# Mutating a nanobody against a bacterial DNA cytosine methyltransferase

Target, a bacterial DNA cytosine methyltransferase or one domain of it: MKPILIGCEESQTICKAFRAAGFQAYSCDLLPTRGYPEWHYQANIMDVIPTRQWGLIILHPVCTAMAVSGNRWYGRGMPLHHKREQAIAWTVKLWELAKKHGNRVALENPVSVIFKHLPNVFYLQPHDHGHGETKKTGFALHNLEPLKPTNKVTGREQRIWKMPPSGTRKRDRSATYPGVAAAIVDQWGKCLI

Starting nanobody, numbered sequentially along the chain: DVQLQESGGGSVQAGGSLTLSCTASGLIVSISIMGWYRQAPGKERELIATIASGGVTNYKDSVQGRFIITRDNTGDNTKSTVTLQMNRLKPEDTAVYYCNTYNLVTQKRTWGQGTRVTVSS

All structures and outcomes here were predicted by a model, not measured in an experiment.

## I28→D and G54→S

The binder bearing I28→D and G54→S was predicted to stick to the target far worse than the starting design. In CDR1, I28 had rested against target I160, while in CDR2 the G54 backbone had hydrogen-bonded to target D186. The variant could not be placed reliably. A charge beside hydrophobic I160 was a plausible cause, although the pair did not separate the two effects.

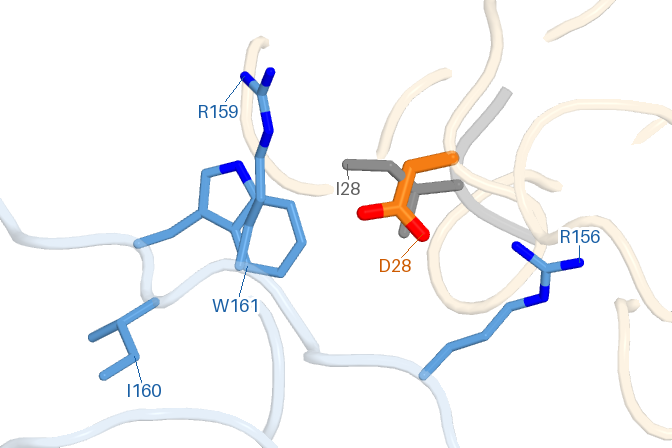
I28→D near target I160 and W161, with the old side chain gray, the new one orange and target residues blue. Dashes in these pictures mark polar contacts in a single prediction; a bond that most other predictions lack is treated as absent in the text.

## G54→M and G55→Y

Carrying G54→M and G55→Y, the binder formed a weaker predicted interaction than the starting design. Y55 lay against target D186 and K190, but M54 only grazed D186, losing the backbone hydrogen bond. Binder I33 also lost target A17, and binder Y102 lost target K16, suggesting that the added bulk shifted the fit.

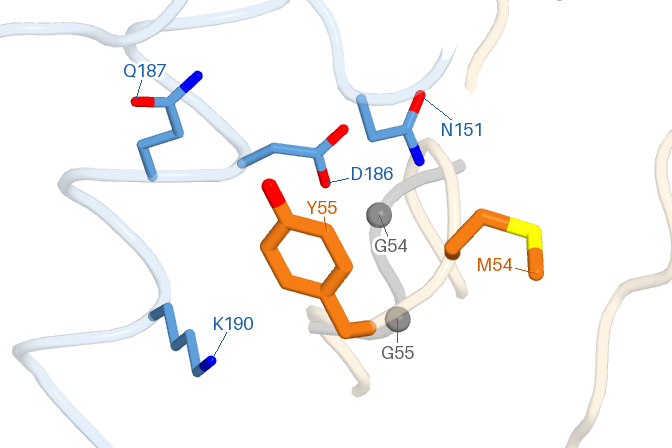
G54→M and G55→Y near target D186, Q187 and K190.

## G54→L and Y102→V

The G54→L and Y102→V mutations seemed to hurt predicted binding greatly. No dependable bound structure emerged. In CDR3, Y102 had covered target K16 and A20, which valine was probably too short to do, and leucine may have crowded target D186.

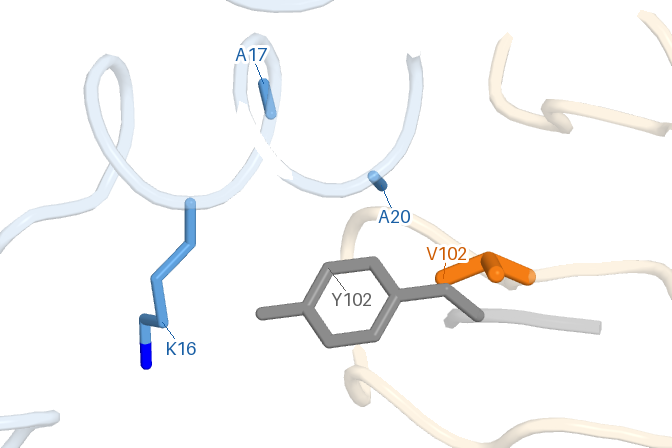
Y102→V near target K16, A17 and A20.

## I33→R and N58→T

Swapped into the starting design, I33→R and N58→T severely impaired predicted binding and left the binder's position uncertain. I33 had sat against target A17, A20 and A21, a helical alanine patch with little to offer a long, charged arginine. Binder N58 had touched target G22 and hydrogen-bonded to the A21 backbone.

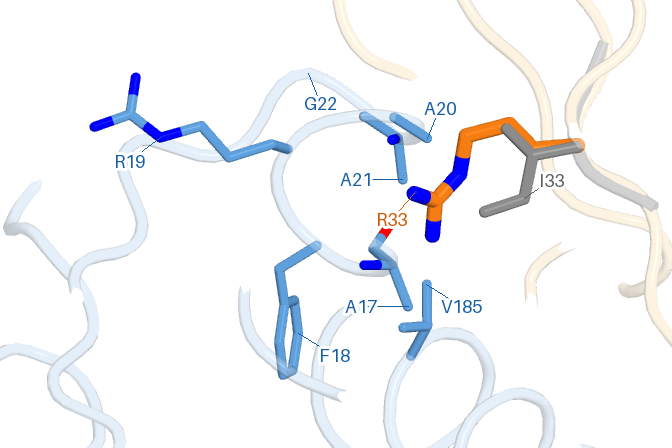
I33→R, overlaid on the earlier pose, near target A17, A20 and A21.

## I33→L and S53→W

The modelled interaction of the I33→L, S53→W variant lost much of the starting design's strength. Its geometry was unresolved. Tryptophan removed the hydroxyl of a serine that had hydrogen-bonded to target D186, while leucine, branched differently from isoleucine, may have fitted the alanine patch poorly.

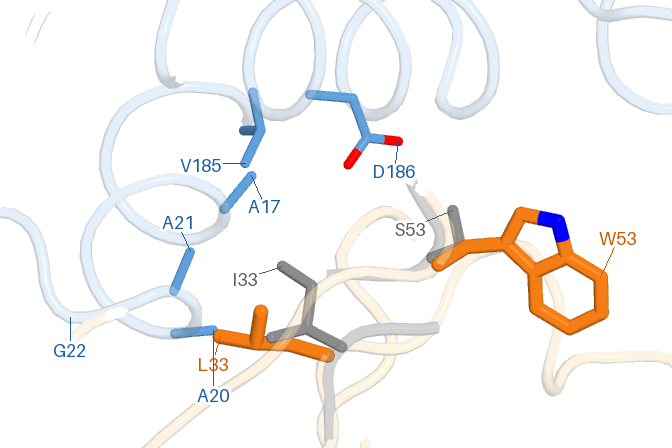
I33→L and S53→W, overlaid on the earlier pose, near target A20, A21 and D186.

## T57→A

If tested, T57→A was expected to come out behind the starting design. Threonine and alanine at this CDR2 position both merely brushed target I193, so the contacts did not explain the loss.

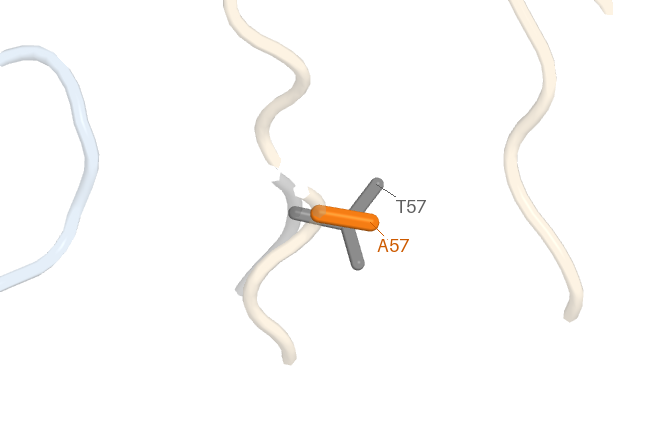
T57→A, with no target residue close enough to be drawn.

## L27→N and Y102→R

The binder bearing L27→N and Y102→R was predicted to hold the target far less well than the starting design, and it found no reliable placement. L27 had made no lasting target contact, so suspicion fell on R102, which replaced an aromatic ring with a positive charge near the likewise positive target K16.

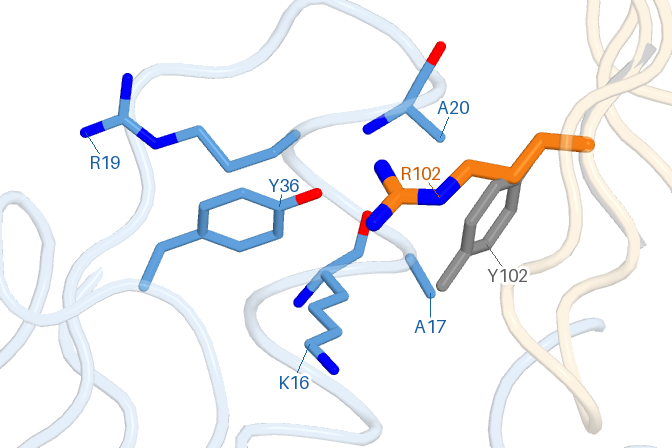
Y102→R, overlaid on the earlier pose, near target K16, R19 and A20.

## I33→M and L104→N

With I33→M and L104→N, the binder formed a far weaker computed interaction than the starting design, with no trustworthy bound arrangement. In CDR3, L104 had contacted target A17 and A182. Polar asparagine probably suited those methyl groups poorly, and flexible methionine may have covered the alanine patch less snugly.

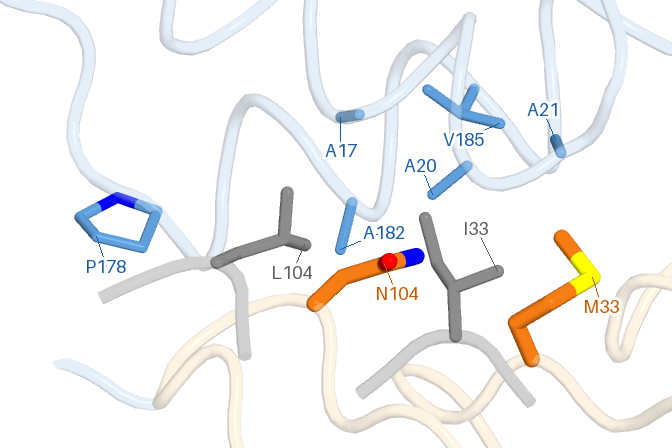
I33→M and L104→N near target A17, A20, A21 and A182.

## I31→E and S53→N

The I31→E and S53→N mutations appeared to do great harm to predicted binding, leaving the complex ill-defined. Glutamate put a charge where binder I31 had met hydrophobic target I160. Asparagine may also have failed to reproduce the serine's hydrogen bond to target D186.

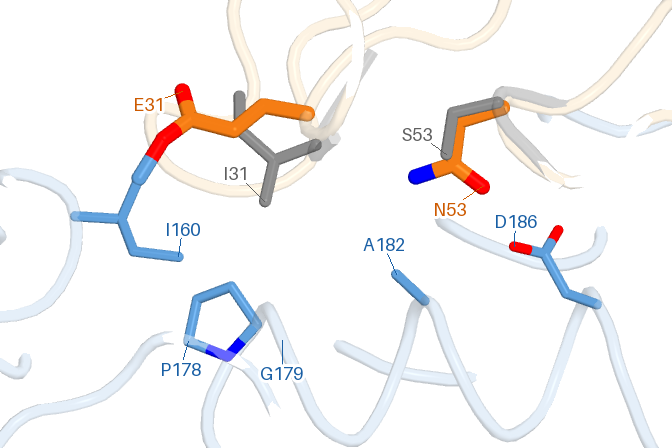
I31→E and S53→N near target I160, P178 and D186.

## I28→L and I33→L

Introduced into the starting design, I28→L and I33→L sharply reduced predicted binding, and no clear binding mode remained. Both preserved size and hydrophobicity, so shape probably mattered at target I160, the alanine patch or both. I33→L had now featured in two large losses, though never alone.

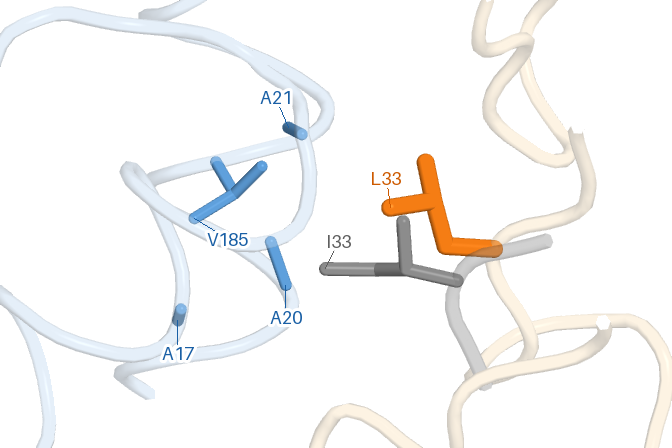
I33→L near target A17, A20, A21 and V185.

## V56→E

The predicted interaction of the V56→E variant lost a great deal of strength against the starting design. In CDR2, V56 had nestled among target F23, D186 and K190. The variant could not be positioned with confidence, but an acid between an aromatic ring and another acid probably cost more than the lysine could repay.

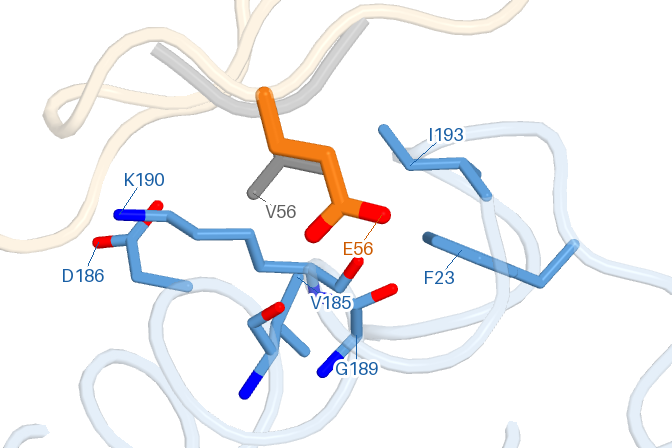
V56→E, overlaid on the earlier pose, near target F23, D186 and K190.

## I31→L and T57→A

In a test, I31→L with T57→A was expected to finish ahead of the starting design. L31 kept the contact with target I160 and also reached P178, extending the nonpolar contact. Binder I28 gained target E157 and binder V56 gained target I193, which A57 only brushed. Because T57→A alone had been unfavorable, leucine was the likely source of the gain. Both mutations were carried forward.

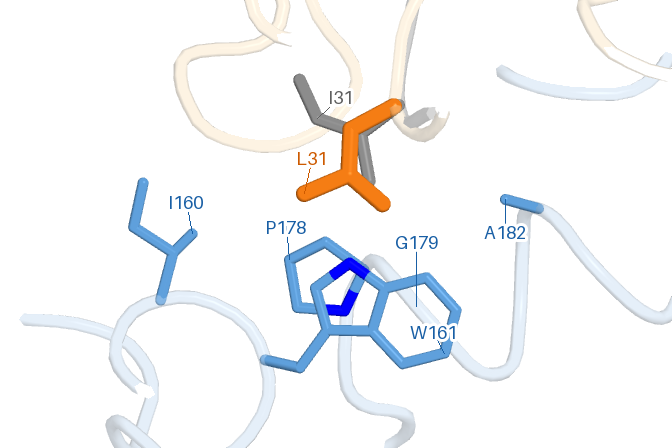
I31→L near target I160, W161 and P178.

## G54→S

The binder bearing G54→S was predicted to stick better than the best design so far, and the mutation was kept. The contacts did not readily explain this. S54 only skimmed target D186, and the hydrogen bonds to it from binder positions 53 and 54 disappeared. Binder N58 gained target I193, but I33 lost target A17 and V56 lost target F23. The result did suggest that I28→D had driven the first variant's loss.

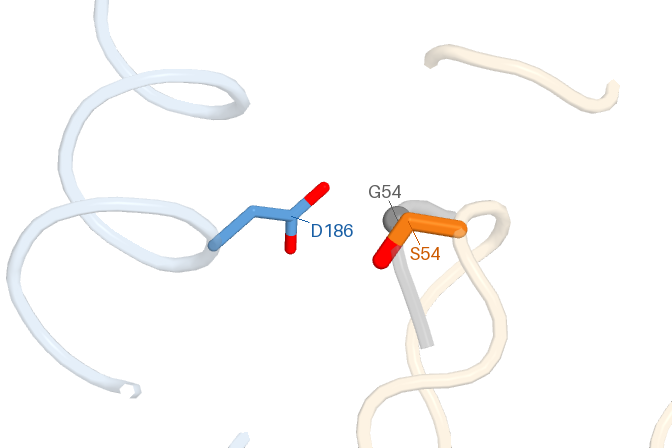
G54→S beside target D186.

## A52→T and N58→T

Carrying A52→T and N58→T, the binder formed a far stronger predicted interaction than the best design so far, and both were retained. Whereas A52 had scarcely reached target D186, T52 hydrogen-bonded to it, a hydroxyl being a good partner for a carboxylate. T58 preserved the bond to the target A21 backbone and lay against target F23 instead of I193. Either mutation, or both, could have produced the gain.

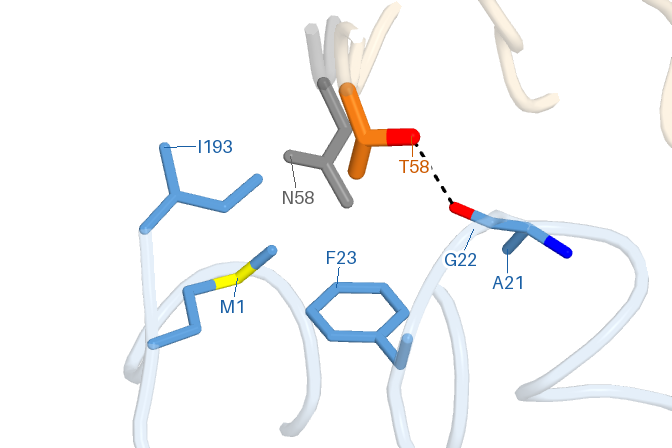
N58→T near target A21, F23 and I193.

## S54→A

The S54→A mutation seemed to do essentially nothing to predicted binding, so serine stayed. In the best design so far, S54 had come to hydrogen-bond to target D186, whereas A54 simply rested against it. Binder L31 gained target W161, V56 gained target D186, and N77 hydrogen-bonded to target E157. Either these contacts compensated, or a small side chain mattered more than the hydroxyl.

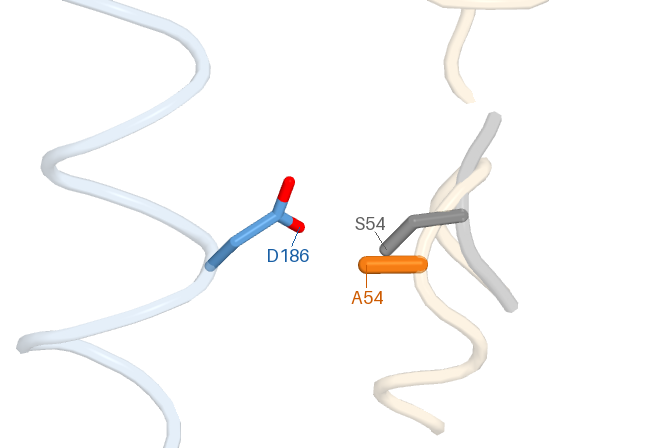
S54→A beside target D186.

## The final design and what the target favored

The best design overall carried I31→L, A52→T, G54→S, T57→A and N58→T. It was predicted to bind far better than the starting design, through a confidently modelled interface.

Final nanobody: DVQLQESGGGSVQAGGSLTLSCTASGLIVSLSIMGWYRQAPGKERELIATITSSGVATYKDSVQGRFIITRDNTGDNTKSTVTLQMNRLKPEDTAVYYCNTYNLVTQKRTWGQGTRVTVSS

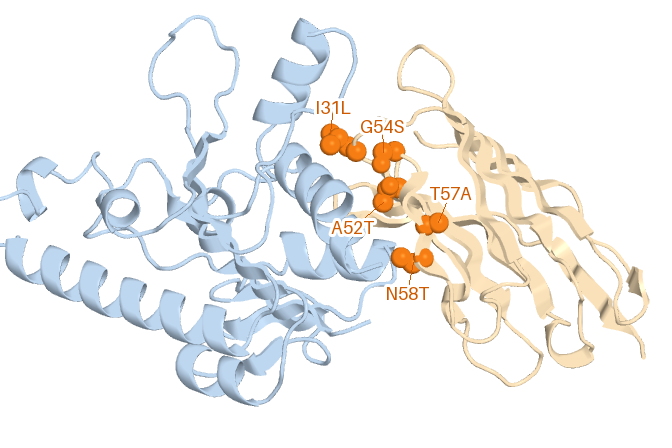
The final complex, with the target pale blue, the binder pale orange and side chains that differ from the start as orange spheres.

The predictions favored well-fitted hydrophobic side chains against the target's helices. In CDR1, I28 and L31 met target I160, L31 also reached target P178, and I33 covered target A20 and A21. In CDR3, aromatic Y102 lay on target K16 and A20, L104 on target A17, A181 and A182, and V105 on target P178.

They also favored small, uncharged residues in CDR2. T52 and S54 hydrogen-bonded to target D186, although alanine served equally at 54. T50 and T58 bonded to the target A21 backbone, and V56 rested on target K190. In CDR3, Q107 added hydrogen bonds to target T13 and K16.

The predictions disfavored glutamate at binder position 56. On the less direct evidence of paired mutations, they also argued against charge at 28, 31 or 102, bulk at 53 to 55, a polar residue at 104, and replacing I33 or Y102.